Researcher: The target is a class I SAM-dependent methyltransferase: MTLLTETSLEPFIALLKAQGRHAVLDVCCGPGDDGLRFVQAGIHYTGVDPFDGNVRYAMARRLSVSVAEPSRLPFAANTFPAVWAVQSLEGLTADQAEDVMRELERVAEPGAPIAVVLP

The starting binder is a nanobody: QVQLVESGGGSVQAGGSLRLSCVASGDISSIRLMGWFRQAPGKEREGVAALRTRGGRTYYADSVKGRFTVSLDNAKNTVYLQMNSLKPEDTALYYCAAAGRYIIIGGGSFSADYWGQGTQVTVSA

Structure prediction before any mutation:
């Protein structure tokens, strides 16, 4: 699914620019590959990943990231004008995916685009 | 290749009801989101309602909440839009739309990979 994510990222960035959205939360950001692209595009980037190794790697790339579980995000409701979460539902049961989706929708501003790959 | 065919459009007086249907065929096993958009003359196409094909979660535009209901009959691969308490401002060409596993959702709209040809709904005062 790495190729799918790569082919979807540029259209998502274009959507954000077209809608005047200048910040994004990347949920399950991994080592930060997508984060580098968002920053290069001039979008204010915040990322989270449940694995400390990924977060440390992304921090070494100078990305603004922290350790967090996708089902319990450390942000207030209605914080982000865009959410990129294409890896957040991988390997989850239907019930687990709903818990994560609820968190993604909670932290997103009303009407904010939320990108995911459904199980 | 997914084909979407809408039906059920027509003319109705304000306060009336219509039910739209959309039959999906082709490579539909990958479809995870189905729903409806509409476009009035001179306006941009807008999302109306959507439903995840697994789990059944629904999404609605604020302008139709409480009046419209989206539903799915999996056995018939058919998504429905029940439109109640119709208003003249609901007049539009209504499109069925569907998406695979990658989706962008927000505010009752969604990114769509497949589109129907549209069915006209006209609501007179």
């Amino acid at each position: 699914m790495t190729l799918l994510t790569e082919t979807s990222l540029e259209p998502f960035i274009a959507l954000l620019k077209a809608q005047g959205r200048h910040a994004v939360l990347d949920v399950c950001c991994g080592p930060g590959d997508d984060g580098l692209r968002f920053v290069q595009a001039g979008i204010h980037y915040t990322g989270v990943d449940p694995f400390d190794g990924n977060v440390r790697y992304a921090m070494a790339r100078r990305l603004s990231v922290s350790v967090a579980e996708p089902s319990r995000l450390p942000f207030a409701a209605n914080t982000f004008p865009a959410v990129w979460a294409v890896q957040s539902l991988e390997g989850l049961t239907a019930d687990q995916a709903e818990d994560v989706m609820r968190e993604l929708e909670r932290v997103a501003e009303p009407g904010a685009p939320i990108a995911v790959v459904l199980p | 290749q997914v084909q979407l065919v809408e039906s059920g459009g027509g003319s109705v007086q304000a306060g009336g009801s219509l039910r739209l249907s959309c039959v999906a065929s082709g490579d539909i096993s990958s479809i995870r989101l189905m729903g409806w958009f509409r476009q009035a003359p001179g306006k941009e196409r807008e999302g109306v309602a959507a439903l995840r094909t697994r789990g059944g979660r629904t999404y609605y535009a604020d302008s139709v909440k409480g009046r419209f209901t989206v539903s799915l009959d999996n056995a018939k691969n058919t998504v429905y839009l029940q439109m109640n308490s119709l208003k003249p401002e609901d007049t539009a060409l209504y499109y069925c739309a569907a998406a695979g596993r990658y989706i962008i959702i927000g505010g009752g709209s969604f990114s769509a990979d497949y589109w129907g040809q549209g069915t006209q709904v006209t609501v007179s005062a």

How does it sit on the target?

Modeller: Its CDR3 runs along a target strand, with binder R101, I103 and I105 making backbone hydrogen bonds to target L118, V116 and I114. In CDR1, R32 reaches target L118 and P119, while R52 and R57 in CDR2 form salt bridges with E98 and E105 on a target helix. Numbering is sequential along each chain, not an antibody scheme. All structures and effects here are computed predictions, and real binding may differ.

Researcher: The first design is R32->N + S109->G. Binder R32 rests on target L118 and hydrogen-bonds to the P119 backbone, while S109 has no steady contact. Does the pair strengthen the hold?

Modeller: No, predicted binding gets much weaker. N32 still touches L118 but loses the P119 bond, and the pose shifts, taking binder I104 off target L15. The lost bond may matter, but this design cannot separate the two swaps.

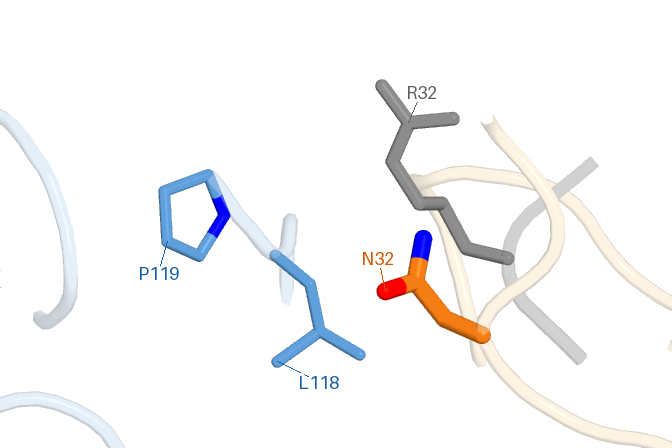
R32->N beside target L118 and P119, with the old side chain gray, the new one orange and target residues blue. The close-ups each come from a single predicted structure, whose polar contacts are dashed; the description keeps to bonds found in a majority of the models.

Researcher: Binder I103 lies against target V116 and L118, and both it and I105 bond to the strand's backbone. Would I103->L + I105->S compromise the hold?

Modeller: Yes, severely, by the prediction. No reliable pose emerges, so there are no contacts to explain the loss or assign it to either swap.

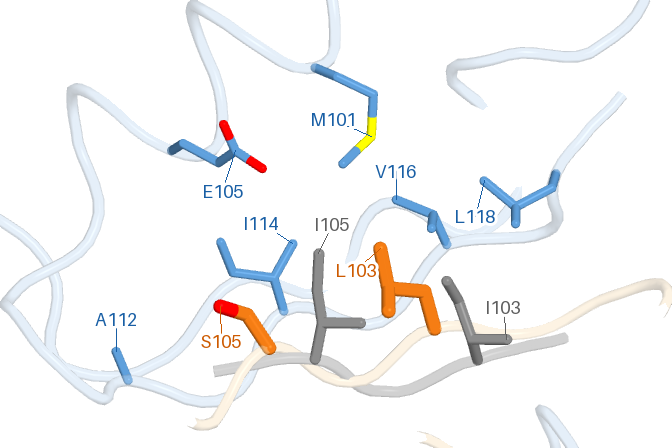
I103->L + I105->S with target M101, E105, I114, V116 and L118.

Researcher: Binder I105 offers only its backbone bond to target I114. Would I105->Y tighten or loosen the grip?

Modeller: It is predicted to tighten it, and this becomes the current lead. Y105 keeps the backbone bond, settles against target M101, E105, I114 and V116, and hydrogen-bonds to E105. The ring probably fills the space between helix and strand while its hydroxyl meets the acid.

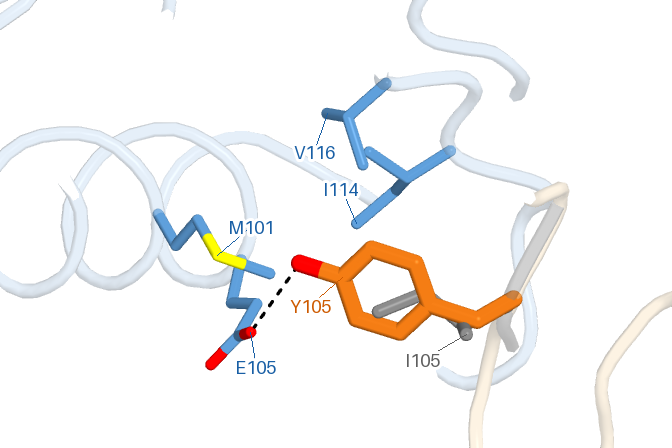
I105->Y with target M101, E105, I114 and V116.

Researcher: On that lead, does R32->N alone hurt binding? The arginine still touches target L118 and bonds to P119.

Modeller: Yes, it hurts predicted binding badly. N32 keeps only the L118 contact, and binder Y105 loses its bond to target E105, although S109 gains contacts elsewhere. Asparagine is probably too short to reach the P119 backbone.

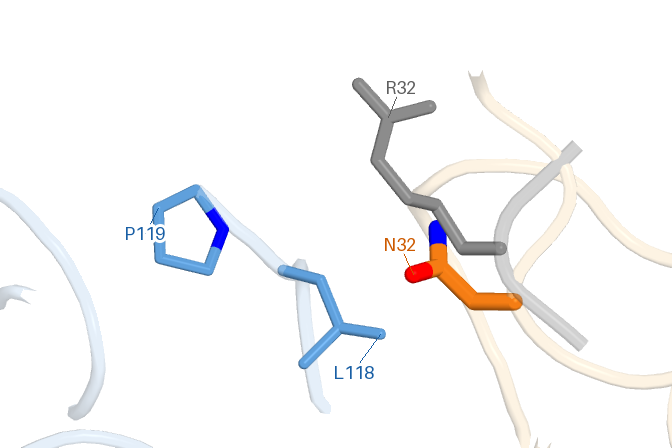
R32->N beside target L118 and P119.

Researcher: Does R32->M, replacing the same arginine with a longer side chain than asparagine, strengthen the hold?

Modeller: No, modelled binding is far weaker. M32 touches target L118 without bonding to P119, and binder R101 stops resting on target V117 and L118. Position 32 seems to need both reach and a hydrogen-bond donor.

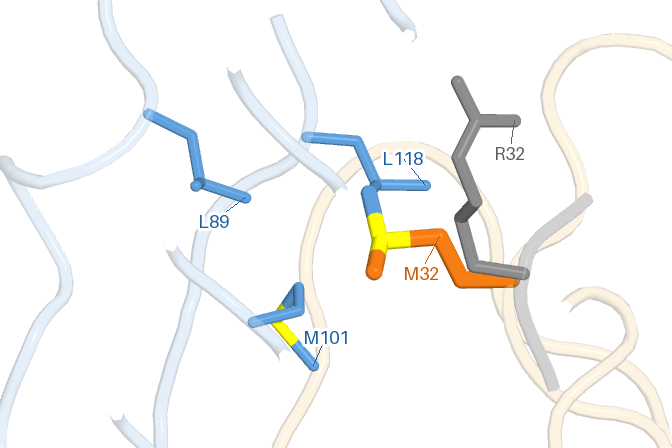
R32->M, with the old binder overlaid on the new pose, near target L89, M101 and L118.

Researcher: Binder Y105 sits between helix and strand, hydrogen-bonded to target E105. Would Y105->F compromise the hold?

Modeller: Yes, the predicted loss is large. F105 touches the same residues but cannot make that bond, and binder Y59 also loses a bond to E105. Since the swap removes only the hydroxyl, that group appears central to accommodating the target's acid.

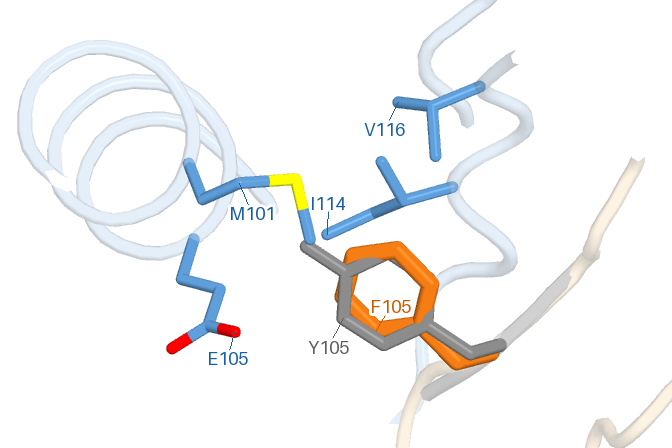
Y105->F with target M101, E105, I114 and V116.

Researcher: Binder R101 lies on target V117 and L118, bonding to the L118 backbone through both its backbone and its side chain. Would R101->M tighten or loosen the grip?

Modeller: Loosen it greatly, in the prediction. M101 retains the V117 contact and backbone pairing, but loses the side-chain bond and packing with L118. Methionine likely mimics arginine's stem without replacing its polar tip.

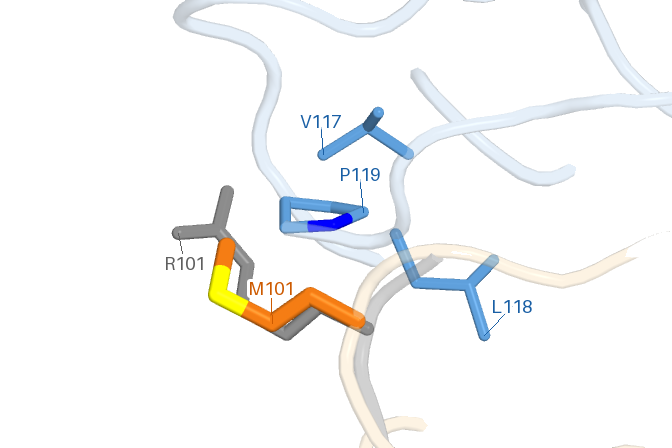
R101->M beside target V117, L118 and P119.

Researcher: Binder I104 nestles among target F12, L15, P113 and A115. Does I104->Q hurt binding?

Modeller: Yes, computed binding weakens. Of those partners, Q104 keeps only A115. A polar amide is probably a poor match for this hydrophobic patch.

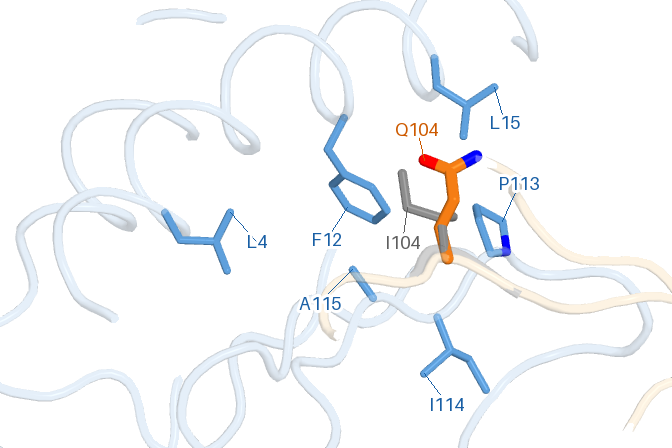
I104->Q with target F12, L15, P113 and A115.

Researcher: In the current lead, binder Y59 touches and hydrogen-bonds to target E105. Does Y59->E strengthen the hold?

Modeller: No, binding is expected to weaken. E59 gives up both interactions and brings a negative charge near E105, which likely repels it.

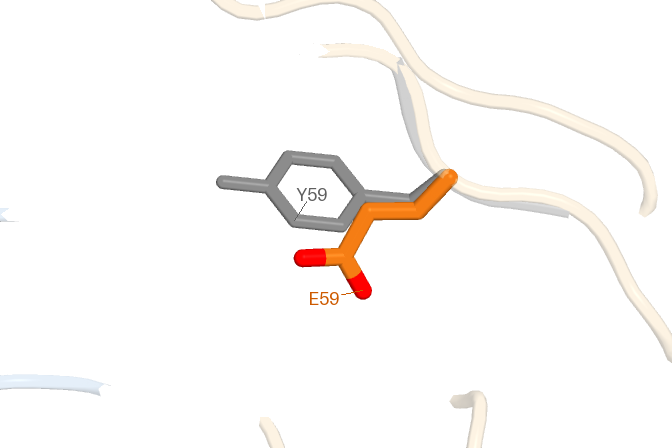
Y59->E, with the old binder overlaid on the new pose and no target residue close enough to draw.

Researcher: Binder R57 now forms salt bridges with target E98 and E105, close to the like-charged R102, while Y105 spans helix and strand. Would R57->V + Y105->I compromise the hold?

Modeller: Yes, the modelled hold weakens. V57 only grazes E98, and I105 is left with its backbone bond to target I114. Undoing the earlier tyrosine gain could account for this, so the cost of losing the salt bridges is unclear.

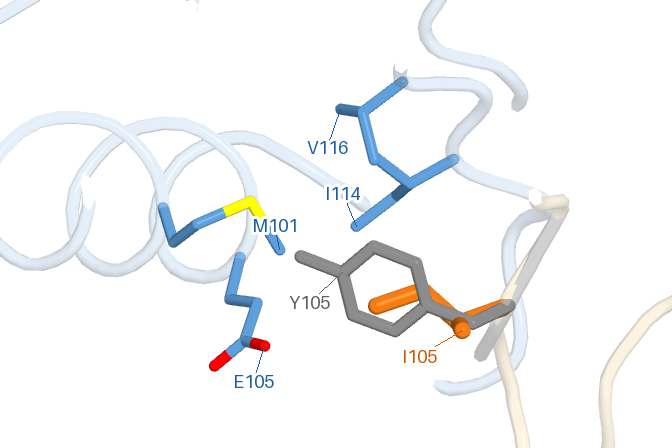
Y105->I with target M101, E105, I114 and V116.

Researcher: Binder G106 just brushes target A112. Would G106->V tighten or loosen the grip?

Modeller: The prediction is a looser grip. V106 gains contact with target G111 and P113, but binder R52 leaves target M101 and Y59 loses its E105 bond. Glycine's small size or flexibility may help the rest of the interface settle.

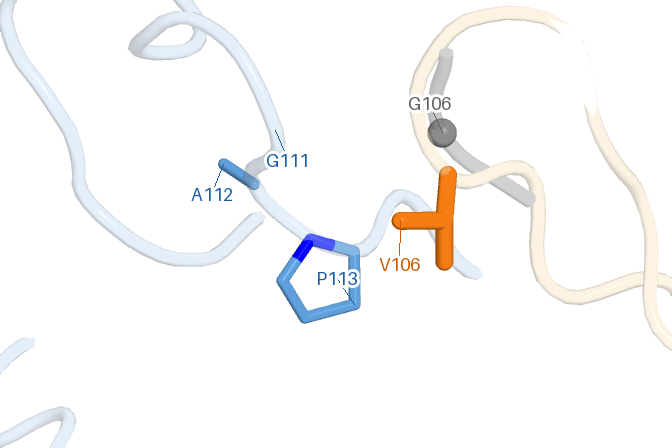
G106->V beside target G111, A112 and P113.

Researcher: Binder I103 pairs with the backbone of target V116 and leans on V116 and L118. Does I103->V hurt binding?

Modeller: No, it helps predicted binding, and joins Y105 in the current lead. V103 keeps the backbone bond and L118 contact but no longer presses on V116. Binder R32 gains packing against target P119, while Y102 leaves target V117. A smaller branched residue may seat the strand better, though the contacts do not clearly explain the gain.

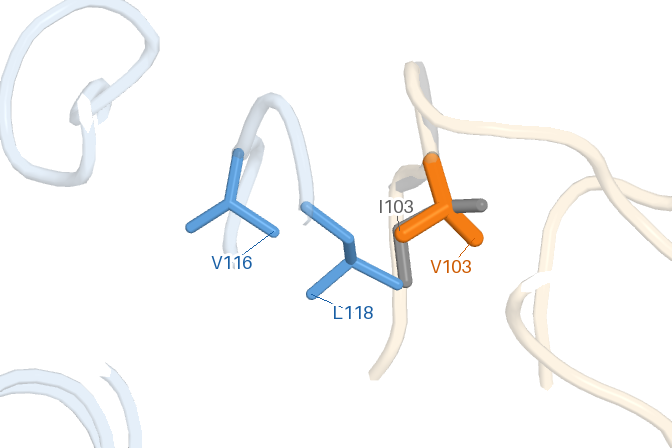
I103->V beside target V116 and L118.

Researcher: Binder R57 still pairs with target E98 and E105, near R102. Does R57->Y strengthen the hold?

Modeller: No, predicted binding stays roughly where it was, so the lead keeps R57. Y57 touches target D95 and E98 and hydrogen-bonds to D95, while binder Y59 switches from E105 to E98. The new contacts and relief from R102 plausibly offset the lost salt bridges.

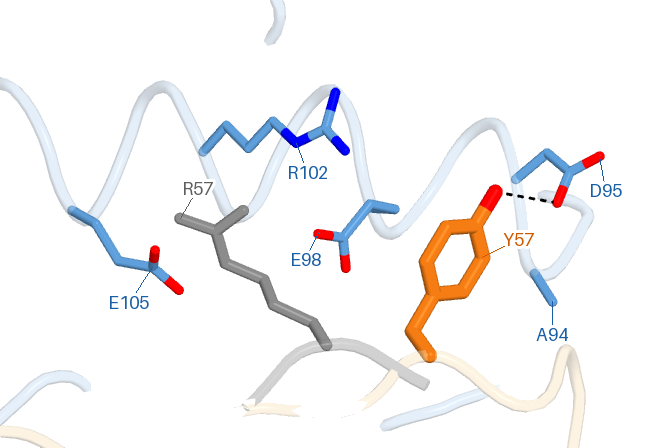
R57->Y with target A94, D95, E98, R102 and E105.

Researcher: Binder I28 has no steady target contact, and I104 occupies the patch around target F12. Would I28->T + I104->V compromise the hold?

Modeller: Unlikely; the hold is predicted to tighten, and both swaps enter the current lead. T28 makes no steady contact either, and V104 keeps target F12, P113 and A115 while losing L15. These contacts do not explain the gain, and neither swap can take the credit alone.

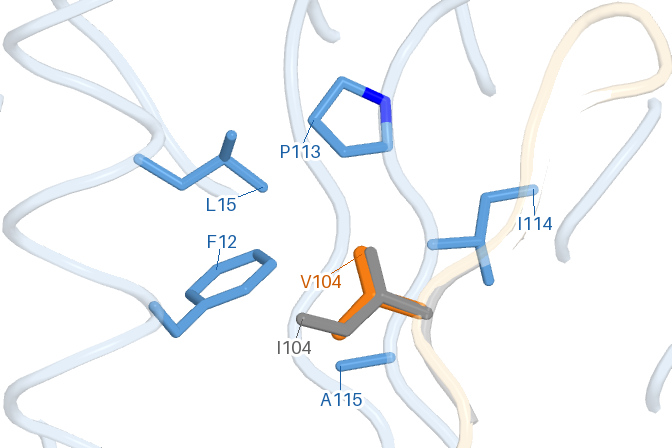
I104->V with target F12, L15, P113 and A115.

Researcher: Binder Y105 still contacts target M101, E105, I114 and V116. Would Y105->W tighten or loosen the grip?

Modeller: Loosen it, as modelled. W105 hydrogen-bonds to E105 and keeps the backbone pairing with I114, but the close packing disappears. The larger ring probably fits poorly, suggesting that shape matters here alongside the hydrogen bond.

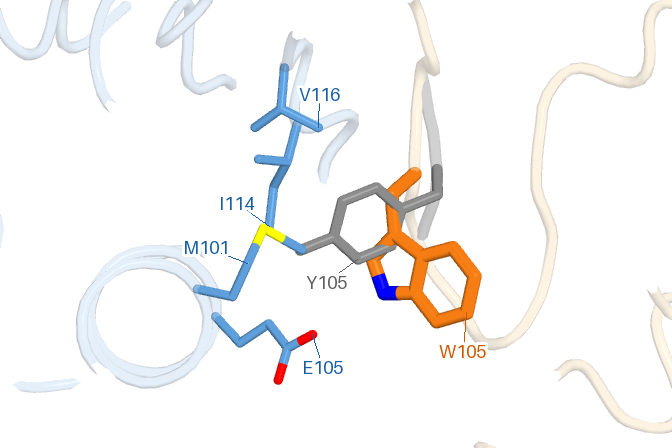
Y105->W with target M101, E105, I114 and V116.

Researcher: Binder Y59 rests against target E105 and bonds to it. Does Y59->W hurt binding?

Modeller: Yes, it is predicted to hurt. W59 still bonds to E105, but its packing moves to target M101. Tyrosine may be better shaped to touch and bond to the same glutamate.

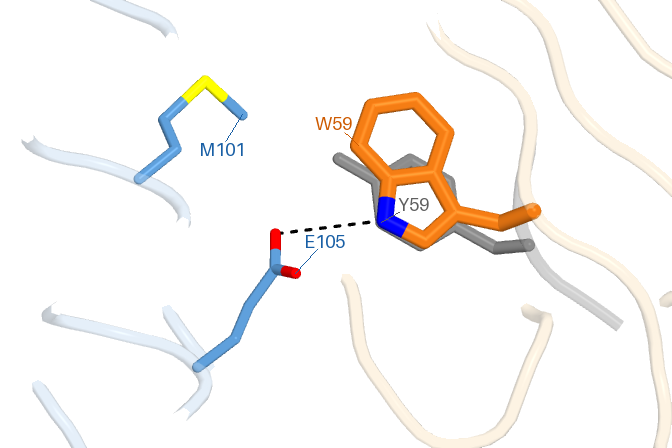
Y59->W beside target M101 and E105.

Researcher: Binder Y102 now lies against target S8 and V86. Does Y102->T strengthen the hold?

Modeller: No, computed binding is about the same, and the lead keeps Y102. T102 only skims target S8, V116 and V117, which suggests the ring contributes little here.

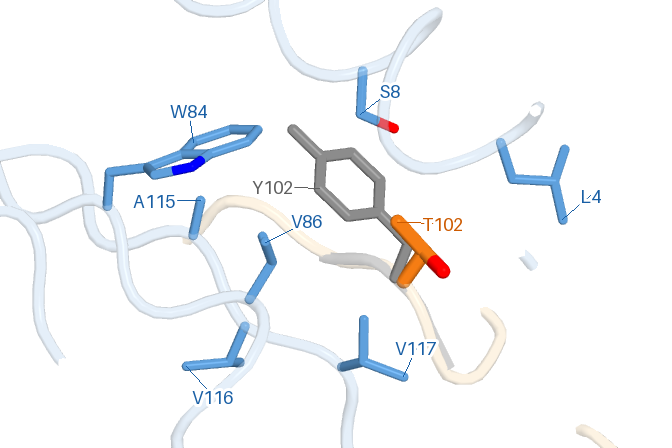
Y102->T with target S8, W84, V86, V116 and V117.

Researcher: Which design comes out best overall?

Modeller: The one carrying I28->T + I103->V + I104->V + I105->Y. Its modelled interface is confident, and it is predicted to bind far better than the start: QVQLVESGGGSVQAGGSLRLSCVASGDTSSIRLMGWFRQAPGKEREGVAALRTRGGRTYYADSVKGRFTVSLDNAKNTVYLQMNSLKPEDTALYYCAAAGRYVVYGGGSFSADYWGQGTQVTVSA

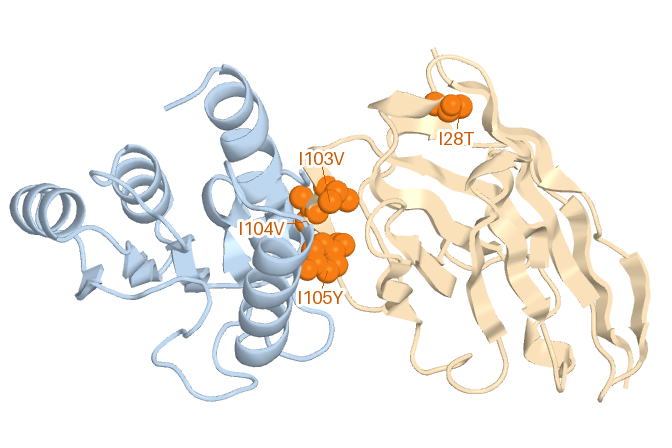
The whole final complex, with the target pale blue, the binder pale orange and the side chains that differ from the start as orange spheres.

Researcher: What does this target want from a binder?

Modeller: The predictions favor a CDR3 whose backbone pairs with target I114, V116 and L118, with tyrosine at binder position 105 to both fit between helix and strand and bond to target E105. They favor arginines at binder 32 and 101, long donors that reach the backbone of target P119 and L118. Compact hydrophobic residues suit binder 103 and 104, although valine at 104 appears only together with T28. Glycine suits 106 and tyrosine suits 59. Binder R52 keeps its salt bridge with target E98 but is never varied, while 57 and 102 each tolerate a quite different residue.

The predictions argue against shortening the donor at 32, removing the donors at 32, 101 or 105, or placing a polar residue at 104 or an acid near target E105. Extra bulk at 59, 105 or 106 also lowers predicted binding, even where it keeps a hydrogen bond or adds a contact.